# Editing a nanobody against 8-oxo-dGTP diphosphatase 1

The starting design was a 117-residue nanobody set against a strand and neighboring helix of 8-oxo-dGTP diphosphatase 1 from Hyphomicrobiales. All structures and binding outcomes here were computed, not measured.

Target: MTRSPIAAAGGILTRSGPQPLIALVQRRRDDVWVLPKGKLEAGEQPIEAAVREVKEETGHDVAVHEFLGVISYQSFGTPKIARFWRMTPIGSAVQPPTPDIRDVTWLPLPRAIETLTQLHEKLFLESVAAQVTAAVGWPRRLFASAATDAGSMLSSRRSA

Starting binder: QVQLQESGGGLVQPGGSLRLSCAASGSISNVFQIGWYRQAPGKQREPVAISYSGGSTAYAEPVKGRFTISRDNAQNKVYLQMNSLKPEDTAVYYCWLVGPGEETASWGQGTQVTVSS

Co-folded model of the target and the binder:
């Protein structure tokens, strides 16, 4: 008797700088570092949950960019699906993280991958790292030579 | 694939006002977020103002109280009223939106705003 997966949503919250930084949150209960995410509330769309959970856990209002993908995994025998968008903060944090979050840290992608406790989150972040790194460099010109690296389409792009 | 086109940029003196407009090729009634980014010379693109589908808004700190985002769902347009402009507001301003699904955000081509004494 298999239950429907618990739906969750979250964000890869990026901040520009000399190298792109990603926000991780530390759970107060067990001090593990995780991606900001949480369960959908009744009637909530996944993207709504993602923005709400990122605000609750990091304190930031955010602009949403691209959908990055889904993590499907089990937790204590319960199947879960977590959807992730890339996001950017709009300004400084406007509220503290909720009490179940001990800390928020901003790390370069390789350090974030190292710091995450859960294997499924490490693997997910590894799988989207190139996409996230490329996106933080906006605006940028993509030509046919860049297309050989990233598969971008020359006809849809020009200098901003 | 909603296409976005900005207009209303230009040259203005400090303390002046401009109203940017963004025309969408499709309905904006059900988009999740719609708003404005800007990119100043030598800087990375940053969000300026966001309007959510439920009517709430968020603004970057440097523009709070001076800029107001609004929209007209019937005409599929979004606006940025920019008052008390400063030289630091000089940038290319981009309209953008993201739907409620899993699609990538849509972007306009940008409109130049120059604030110069």
């Amino acid at each position: 008797m298999t239950r429907s997966p618990i739906a969750a949503a979250g964000g890869i919250l990026t901040r520009s700088g000399p190298q792109p930084l990603i926000a991780l949150v530390q759970r107060r209960r067990d001090d593990v570092w995780v991606l900001p995410k949480g369960k959908l509330e009744a009637g909530e769309q996944p993207i709504e949950a993602a923005v709400r959970e990122v605000k609750e856990e990091t304190g930031h209002d955010v602009a949403v960019h691209e959908f990055l993908g889904v993590i499907s995994y089990q937790s204590f025998g319960t199947p879960k699906i977590a959807r992730f968008w890339r996001m950017t903060p709009i300004g400084s944090a406007v509220q503290p993280p909720t009490p179940d979050i001990r800390d928020v840290t901003w790390l370069p992608l390789p350090r974030a991958i190292e710091t995450l406790t859960q294997l499924h989150e490490k693997l997910f972040l590894e799988s989207v790292a190139a996409q996230v790194t490329a996106a933080v460099g906006w605006p940028r010109r993509l030509f046919a030579s860049a297309a050989t690296d990233a598969g971008s389409m020359l006809s849809s792009r020009r200098s901003a | 694939q909603v296409q976005l086109q900005e207009s209303g940029g230009g040259l203005v003196q400090p303390g002046g006002s401009l109203r940017l407009s963004c025309a969408a090729s499709g309905s904006i009634s059900n988009v999740f977020q719609i708003g404005w980014y800007r990119q100043a010379p030598g800087k990375q693109r940053e969000p300026v103002a966001i309007s959510y589908s439920g009517g709430s808004t968020a603004y970057a700190e440097p523009v709070k109280g001076r800029f107001t985002i609004s929209r007209d769902n019937a005409q599929n347009k979004v606006y940025l009223q920019m008052n008390s402009l400063k030289p630091e507001d000089t940038a290319v301003y981009y309209c953008w939106l993201v739907g409620p699904g899993e699609e990538t955000a849509s972007w306009g081509q940008g409109t130049q705003v120059t604030v110069s004494s």

With each chain numbered sequentially, rather than by an antibody scheme, the site centered on target strand V62 to E66. In CDR1, binder F32 lay against target V64 and helix residues I47, E48 and V51, while binder Q33 hydrogen-bonded to the strand's backbone. Framework Y37 and W107 met target H65, CDR2 lay by target D61 and I90, and CDR3 reached target F67 and R83.

Each step edited the incumbent, the best design so far, and only improvements were carried forward.

## Step 1: F32W, G101A and E102Y

Binder F32 rested on the target helix, G101 grazed target I47 and W85, and E102 touched target F67 and formed a salt bridge with R83. In short, predicted binding was far worse. The variant could not be placed reliably, and no single edit could be blamed.

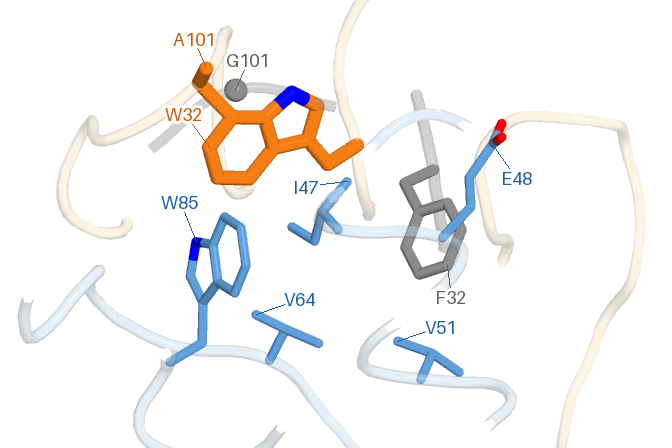
F32W and G101A near target I47, E48, V51, V64 and W85, with old side chains gray, new ones orange and target residues blue. Here and below, any dashes link polar atoms that lie close in one sampled model; only those that persist from model to model count as bonds in the text.

## Step 2: G99Y

G99 in CDR3 only brushed target I47. Tyrosine here was predicted to disfavor binding. It added little contact itself, while the pose shifted and binder E102 lost target F67 and R83. Contacts gained elsewhere apparently did not compensate.

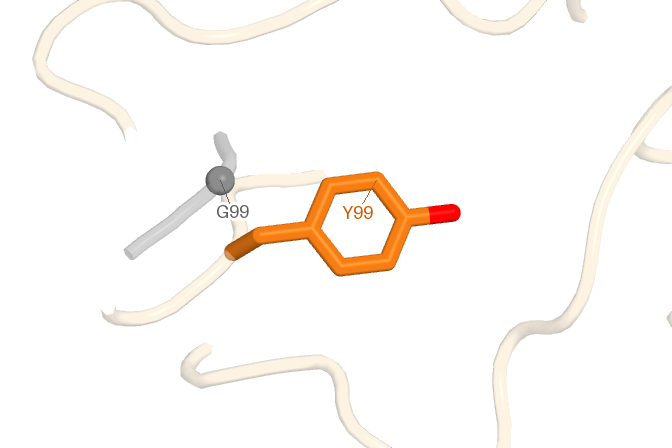
G99Y, with no target residue close enough to draw.

## Step 3: E102M

Binder E102 lay against target F67 and paired with R83. For the methionine variant, the modelled interface bound far worse. No dependable pose emerged. Methionine cannot form a salt bridge, so the charge probably helped anchor this arrangement.

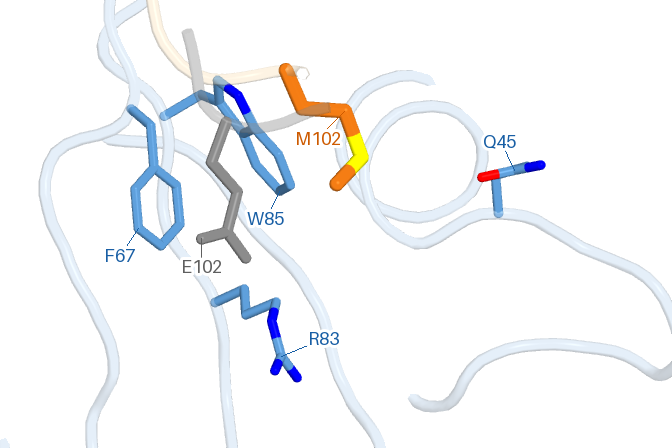
E102M laid onto the earlier pose, near target Q45, F67, R83 and W85.

## Step 4: Q33G, Y52R and A58S

Binder Q33 bonded to the backbone of target V62 and V64. In CDR2, Y52 skimmed target V51, D61 and V62, and A58 touched target D61. This variant was predicted to bind far more weakly than the incumbent. Its placement was uncertain, and this step alone could not separate the edits.

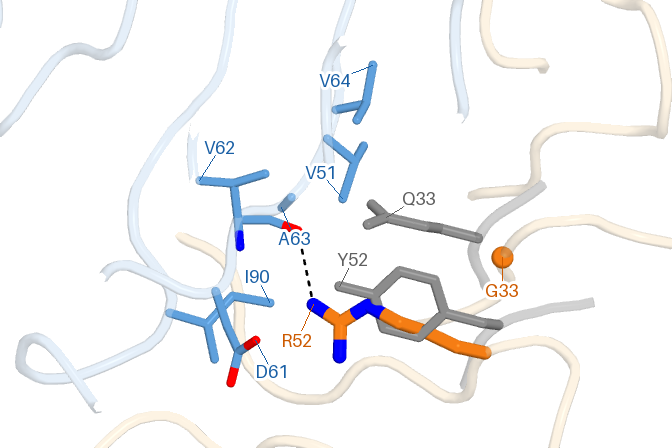
Y52R and Q33G near target V51, D61, V62, A63, V64 and I90.

## Step 5: F32L

The ring of binder F32 covered target I47, E48, V51 and V64. The likely result of leucine was far worse binding. No trustworthy pose was found, perhaps because the smaller side chain could not span helix and strand.

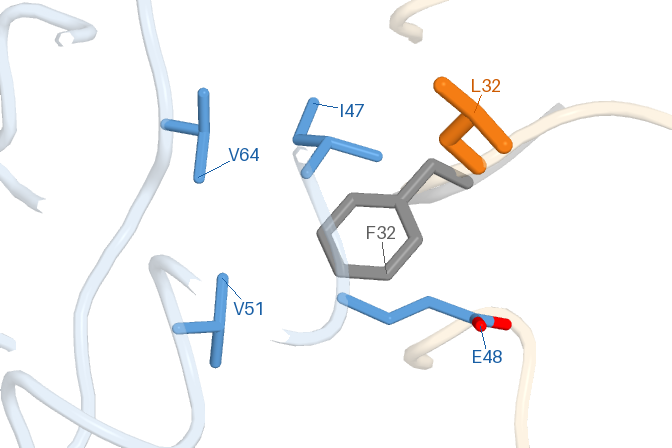
F32L near target I47, E48, V51 and V64.

## Step 6: Y52R

Binder Y52 made only glancing contact with target V51, D61 and V62. Arginine was predicted to favor binding, and the variant became the incumbent. In a shifted pose, R52 lay against target V51 and hydrogen-bonded to the V62 backbone. Its long, flexible side chain probably reached a partner that tyrosine could not.

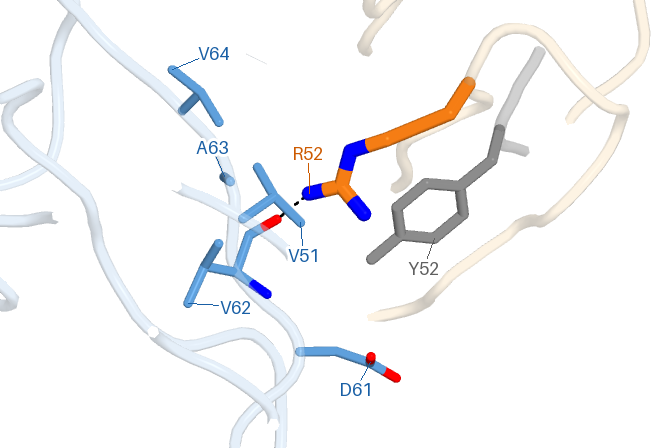
Y52R near target V51, D61, V62, A63 and V64.

## Step 7: R52W, A58H and E102Y

Binder R52 engaged target V51 and V62, A58 now grazed target I90, and E102 held target F67 and R83. For this variant, computed binding was far worse. It had no reliable pose, plausibly because rings had displaced useful polar groups, though the individual effects were unresolved.

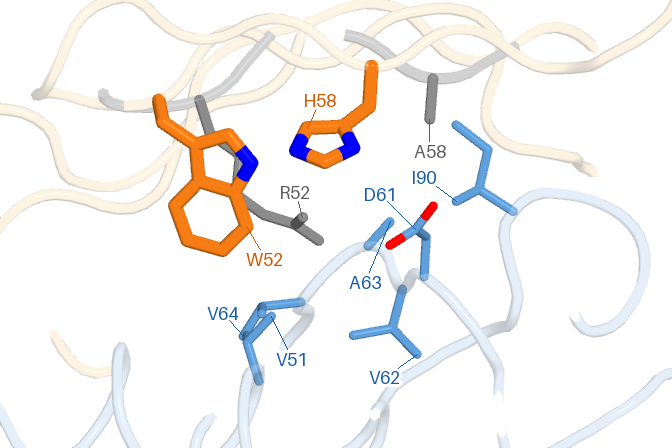
R52W and A58H near target V51, D61, V62 and I90.

## Step 8: G99R

Binder G99 scarcely reached target I47. On evaluation, the arginine variant was expected to bind far more weakly than the incumbent. R99 found no steady partner and the pose moved. Binder R52 traded target V51 for a salt bridge with D61, and binder Q33 lost packing against the strand. Replacing flexible glycine may have disturbed the loop.

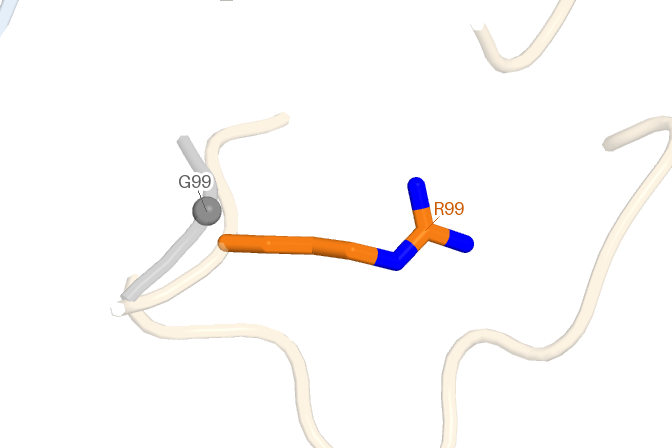
G99R, with the old binder laid onto the new pose and no target residue close enough to draw.

## Step 9: R52I, Y59W and G101W

Binder R52 bonded to target V62, while Y59 and G101 lightly touched target I90 and W85, respectively. The prediction, in brief, was far worse binding. In the shifted pose, I52 and W101 lacked stable contacts, and W59 still only grazed target I90. Added bulk apparently did not replace what arginine had supplied.

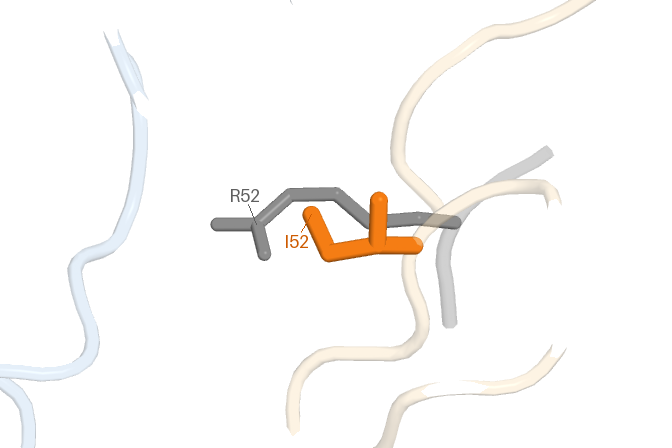
R52I, with the old binder laid onto the new pose and no target residue close enough to draw.

## Step 10: V98W

V98 in CDR3 sat against target V64. Tryptophan strongly disfavored binding in the model. It reached target I47, H65, E66 and W85, but the pose shifted, and binder Q33, R52 and E102 lost packing with target A63, V51 and F67, respectively. The large ring probably gained its contacts at their expense.

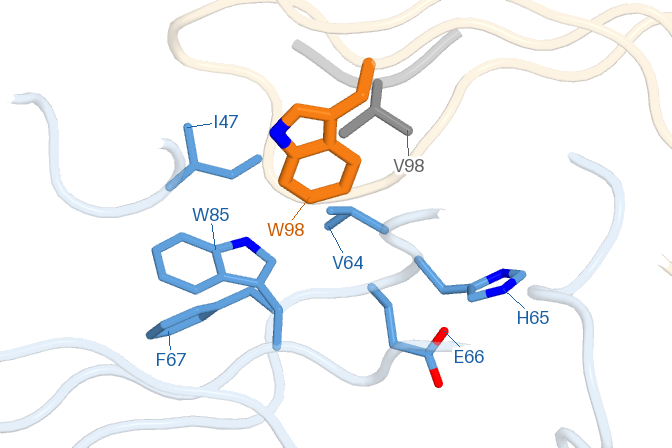
V98W near target I47, V64, H65, E66, F67 and W85.

## Step 11: Q33F

Binder Q33 touched target A63 and V64 and bonded to the latter's backbone. For the phenylalanine variant, the interface was predicted to bind far worse. No convincing pose remained, consistent with a ring that cannot reproduce the amide's hydrogen bonding.

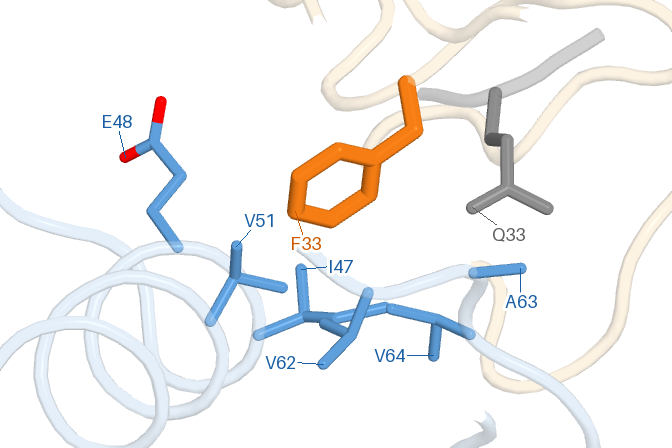
Q33F near target I47, E48, V51, V62, A63 and V64.

## Step 12: A58S

Binder A58 only skimmed target I90. The serine variant was predicted to bind more strongly than the incumbent and replaced it. S58 hydrogen-bonded to target D61, a likely source of the gain. As the pose shifted, binder Q33 regained its bond to target V62, while binder R52 left target V51.

This design differed from the step 4 variant only at position 33, implicating Q33G in that earlier loss.

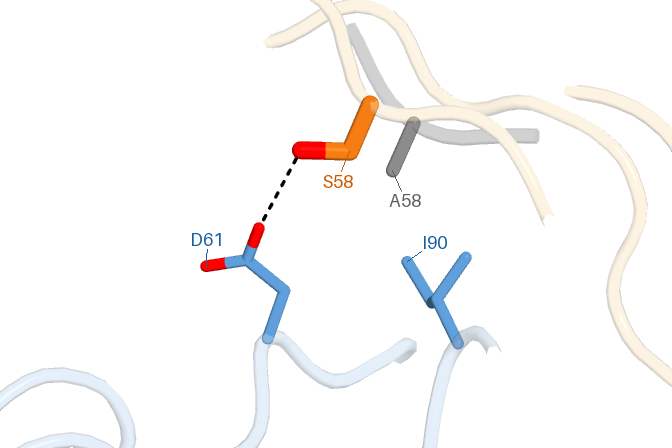
A58S near target D61 and I90.

## Step 13: F32L

In the new incumbent, binder F32 still covered target I47, E48, V51 and V64. The short answer was likely far worse binding. Leucine kept only target I47 and E48, and binder Q33 and E102 also lost packing. This supported the idea that the ring bridged helix and strand.

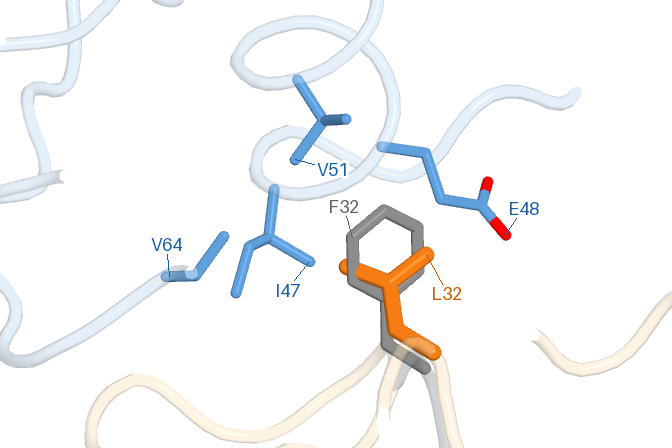
F32L beside target I47, E48, V51 and V64.

## Step 14: I50W, W96F and A105Q

Binder I50, W96 and A105 rested on target I90, A63 and H65, respectively. Together the edits were predicted to disfavor binding strongly. Each new side chain found a contact, but the pose shifted, breaking hydrogen bonds from binder Q33 to target V62 and from binder Y37 to target H65. The reshaped surface probably fitted the strand less well.

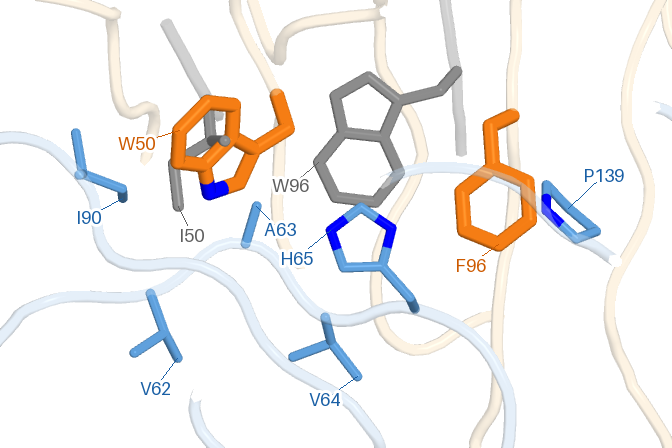
I50W and W96F near target V62, A63, V64, H65 and I90.

## Step 15: E102D, E103R and T104M

Binder E102 held target F67 and R83, E103 brushed target H65, and T104 touched target E66. For this variant, the modelled interface bound worse. D102 kept target F67 but lost the salt bridge, perhaps being too short, while R103 and M104 had no steady partners. The shifted pose also broke a salt bridge the incumbent had between binder R52 and target D61.

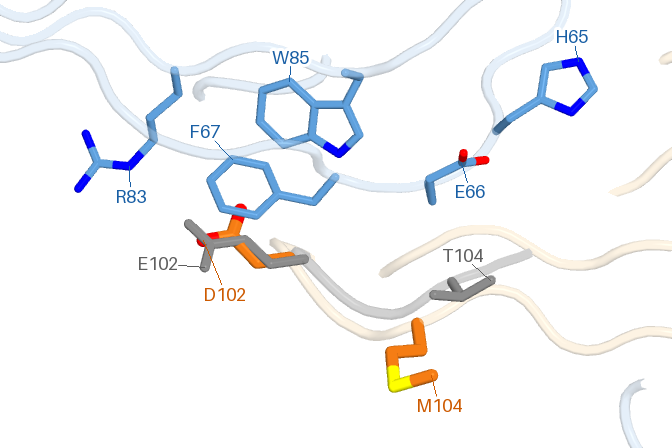
E102D and T104M near target H65, E66, F67, R83 and W85.

## Step 16: G99Y, T104N and A105D

Binder G99 grazed target I47, while T104 and A105 lay against target E66 and H65, respectively. This variant was predicted to bind more strongly than the incumbent, and all three edits were kept.

D105 hydrogen-bonded to target H65 despite the nearby negative charge of E66, whereas binder Y99 and N104 made little contact. In the shifted pose, binder E102 lost target F67 and R83, but binder E103 formed a backbone-to-backbone hydrogen bond with target F67. The new bonds may have outweighed the loss, though no edit could be credited alone.

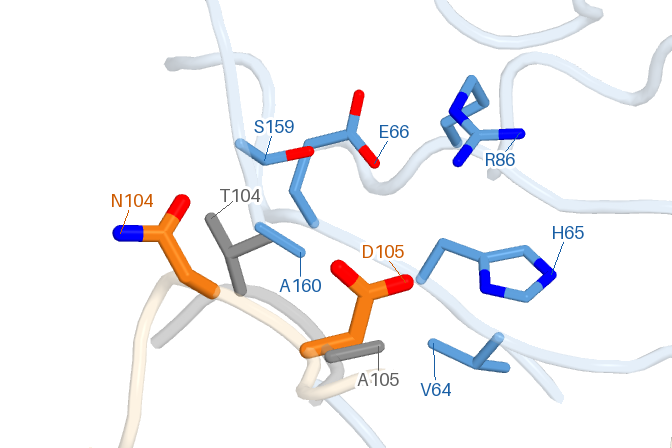
A105D and T104N near target V64, H65, E66 and R86.

## Step 17: V98A, Y99H and D105H

Binder V98 lightly touched target I47, V64 and H65, Y99 brushed target I47, and D105 bonded to target H65. In short, expected binding was far worse. H105 lay along the target strand and bonded to its backbone at H65. Binder E102 recovered its salt bridge, but E103 lost target F67 and I50 lost target A63, contacts that may have mattered more here.

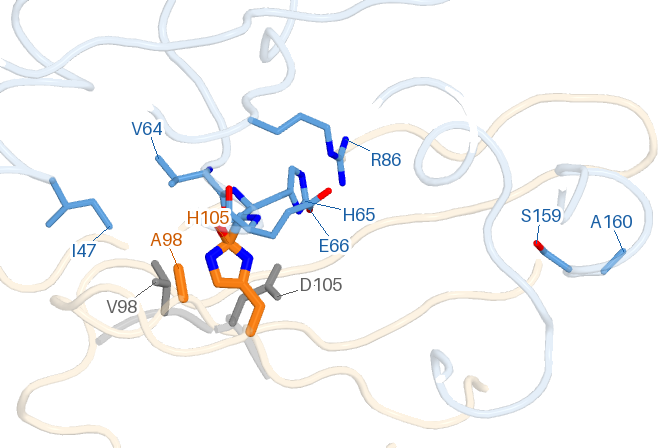
D105H and V98A near target I47, V64, H65 and E66.

## What this target wants from a binder

The best design came from step 16 and carried Y52R, A58S, G99Y, T104N and A105D. It was predicted to bind far better than the start, with a confidently modelled interface.

Final binder: QVQLQESGGGLVQPGGSLRLSCAASGSISNVFQIGWYRQAPGKQREPVAISRSGGSTSYAEPVKGRFTISRDNAQNKVYLQMNSLKPEDTAVYYCWLVYPGEENDSWGQGTQVTVSS

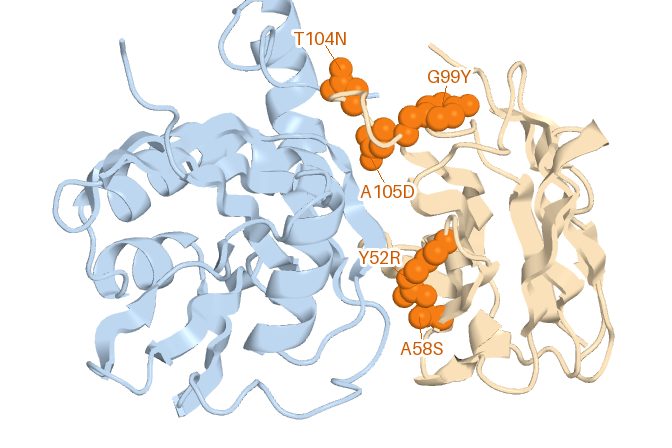
The final complex, with the target pale blue, the binder pale orange and side chains that differ from the start as orange spheres.

The predictions favored phenylalanine at binder position 32 to span helix and strand, and glutamine at 33 to bond to the strand's backbone. Target D61 was best served by arginine at binder position 52 and a small hydroxyl at 58. Binder Y37, W96, D105 and W107 gathered around target H65, combining aromatic packing with hydrogen bonds, while binder I50 covered target A63 and I90. CDR3 appeared to need an anchor near target F67, first the salt bridge of binder E102 and later the backbone bond of binder E103.

The predictions disfavored replacing binder F32 or Q33, putting tryptophan at 98, or changing G99 alone to tyrosine or arginine. Extra bulk often cost contacts elsewhere, whereas every improvement came with a new hydrogen bond along the target's D61 to F67 stretch.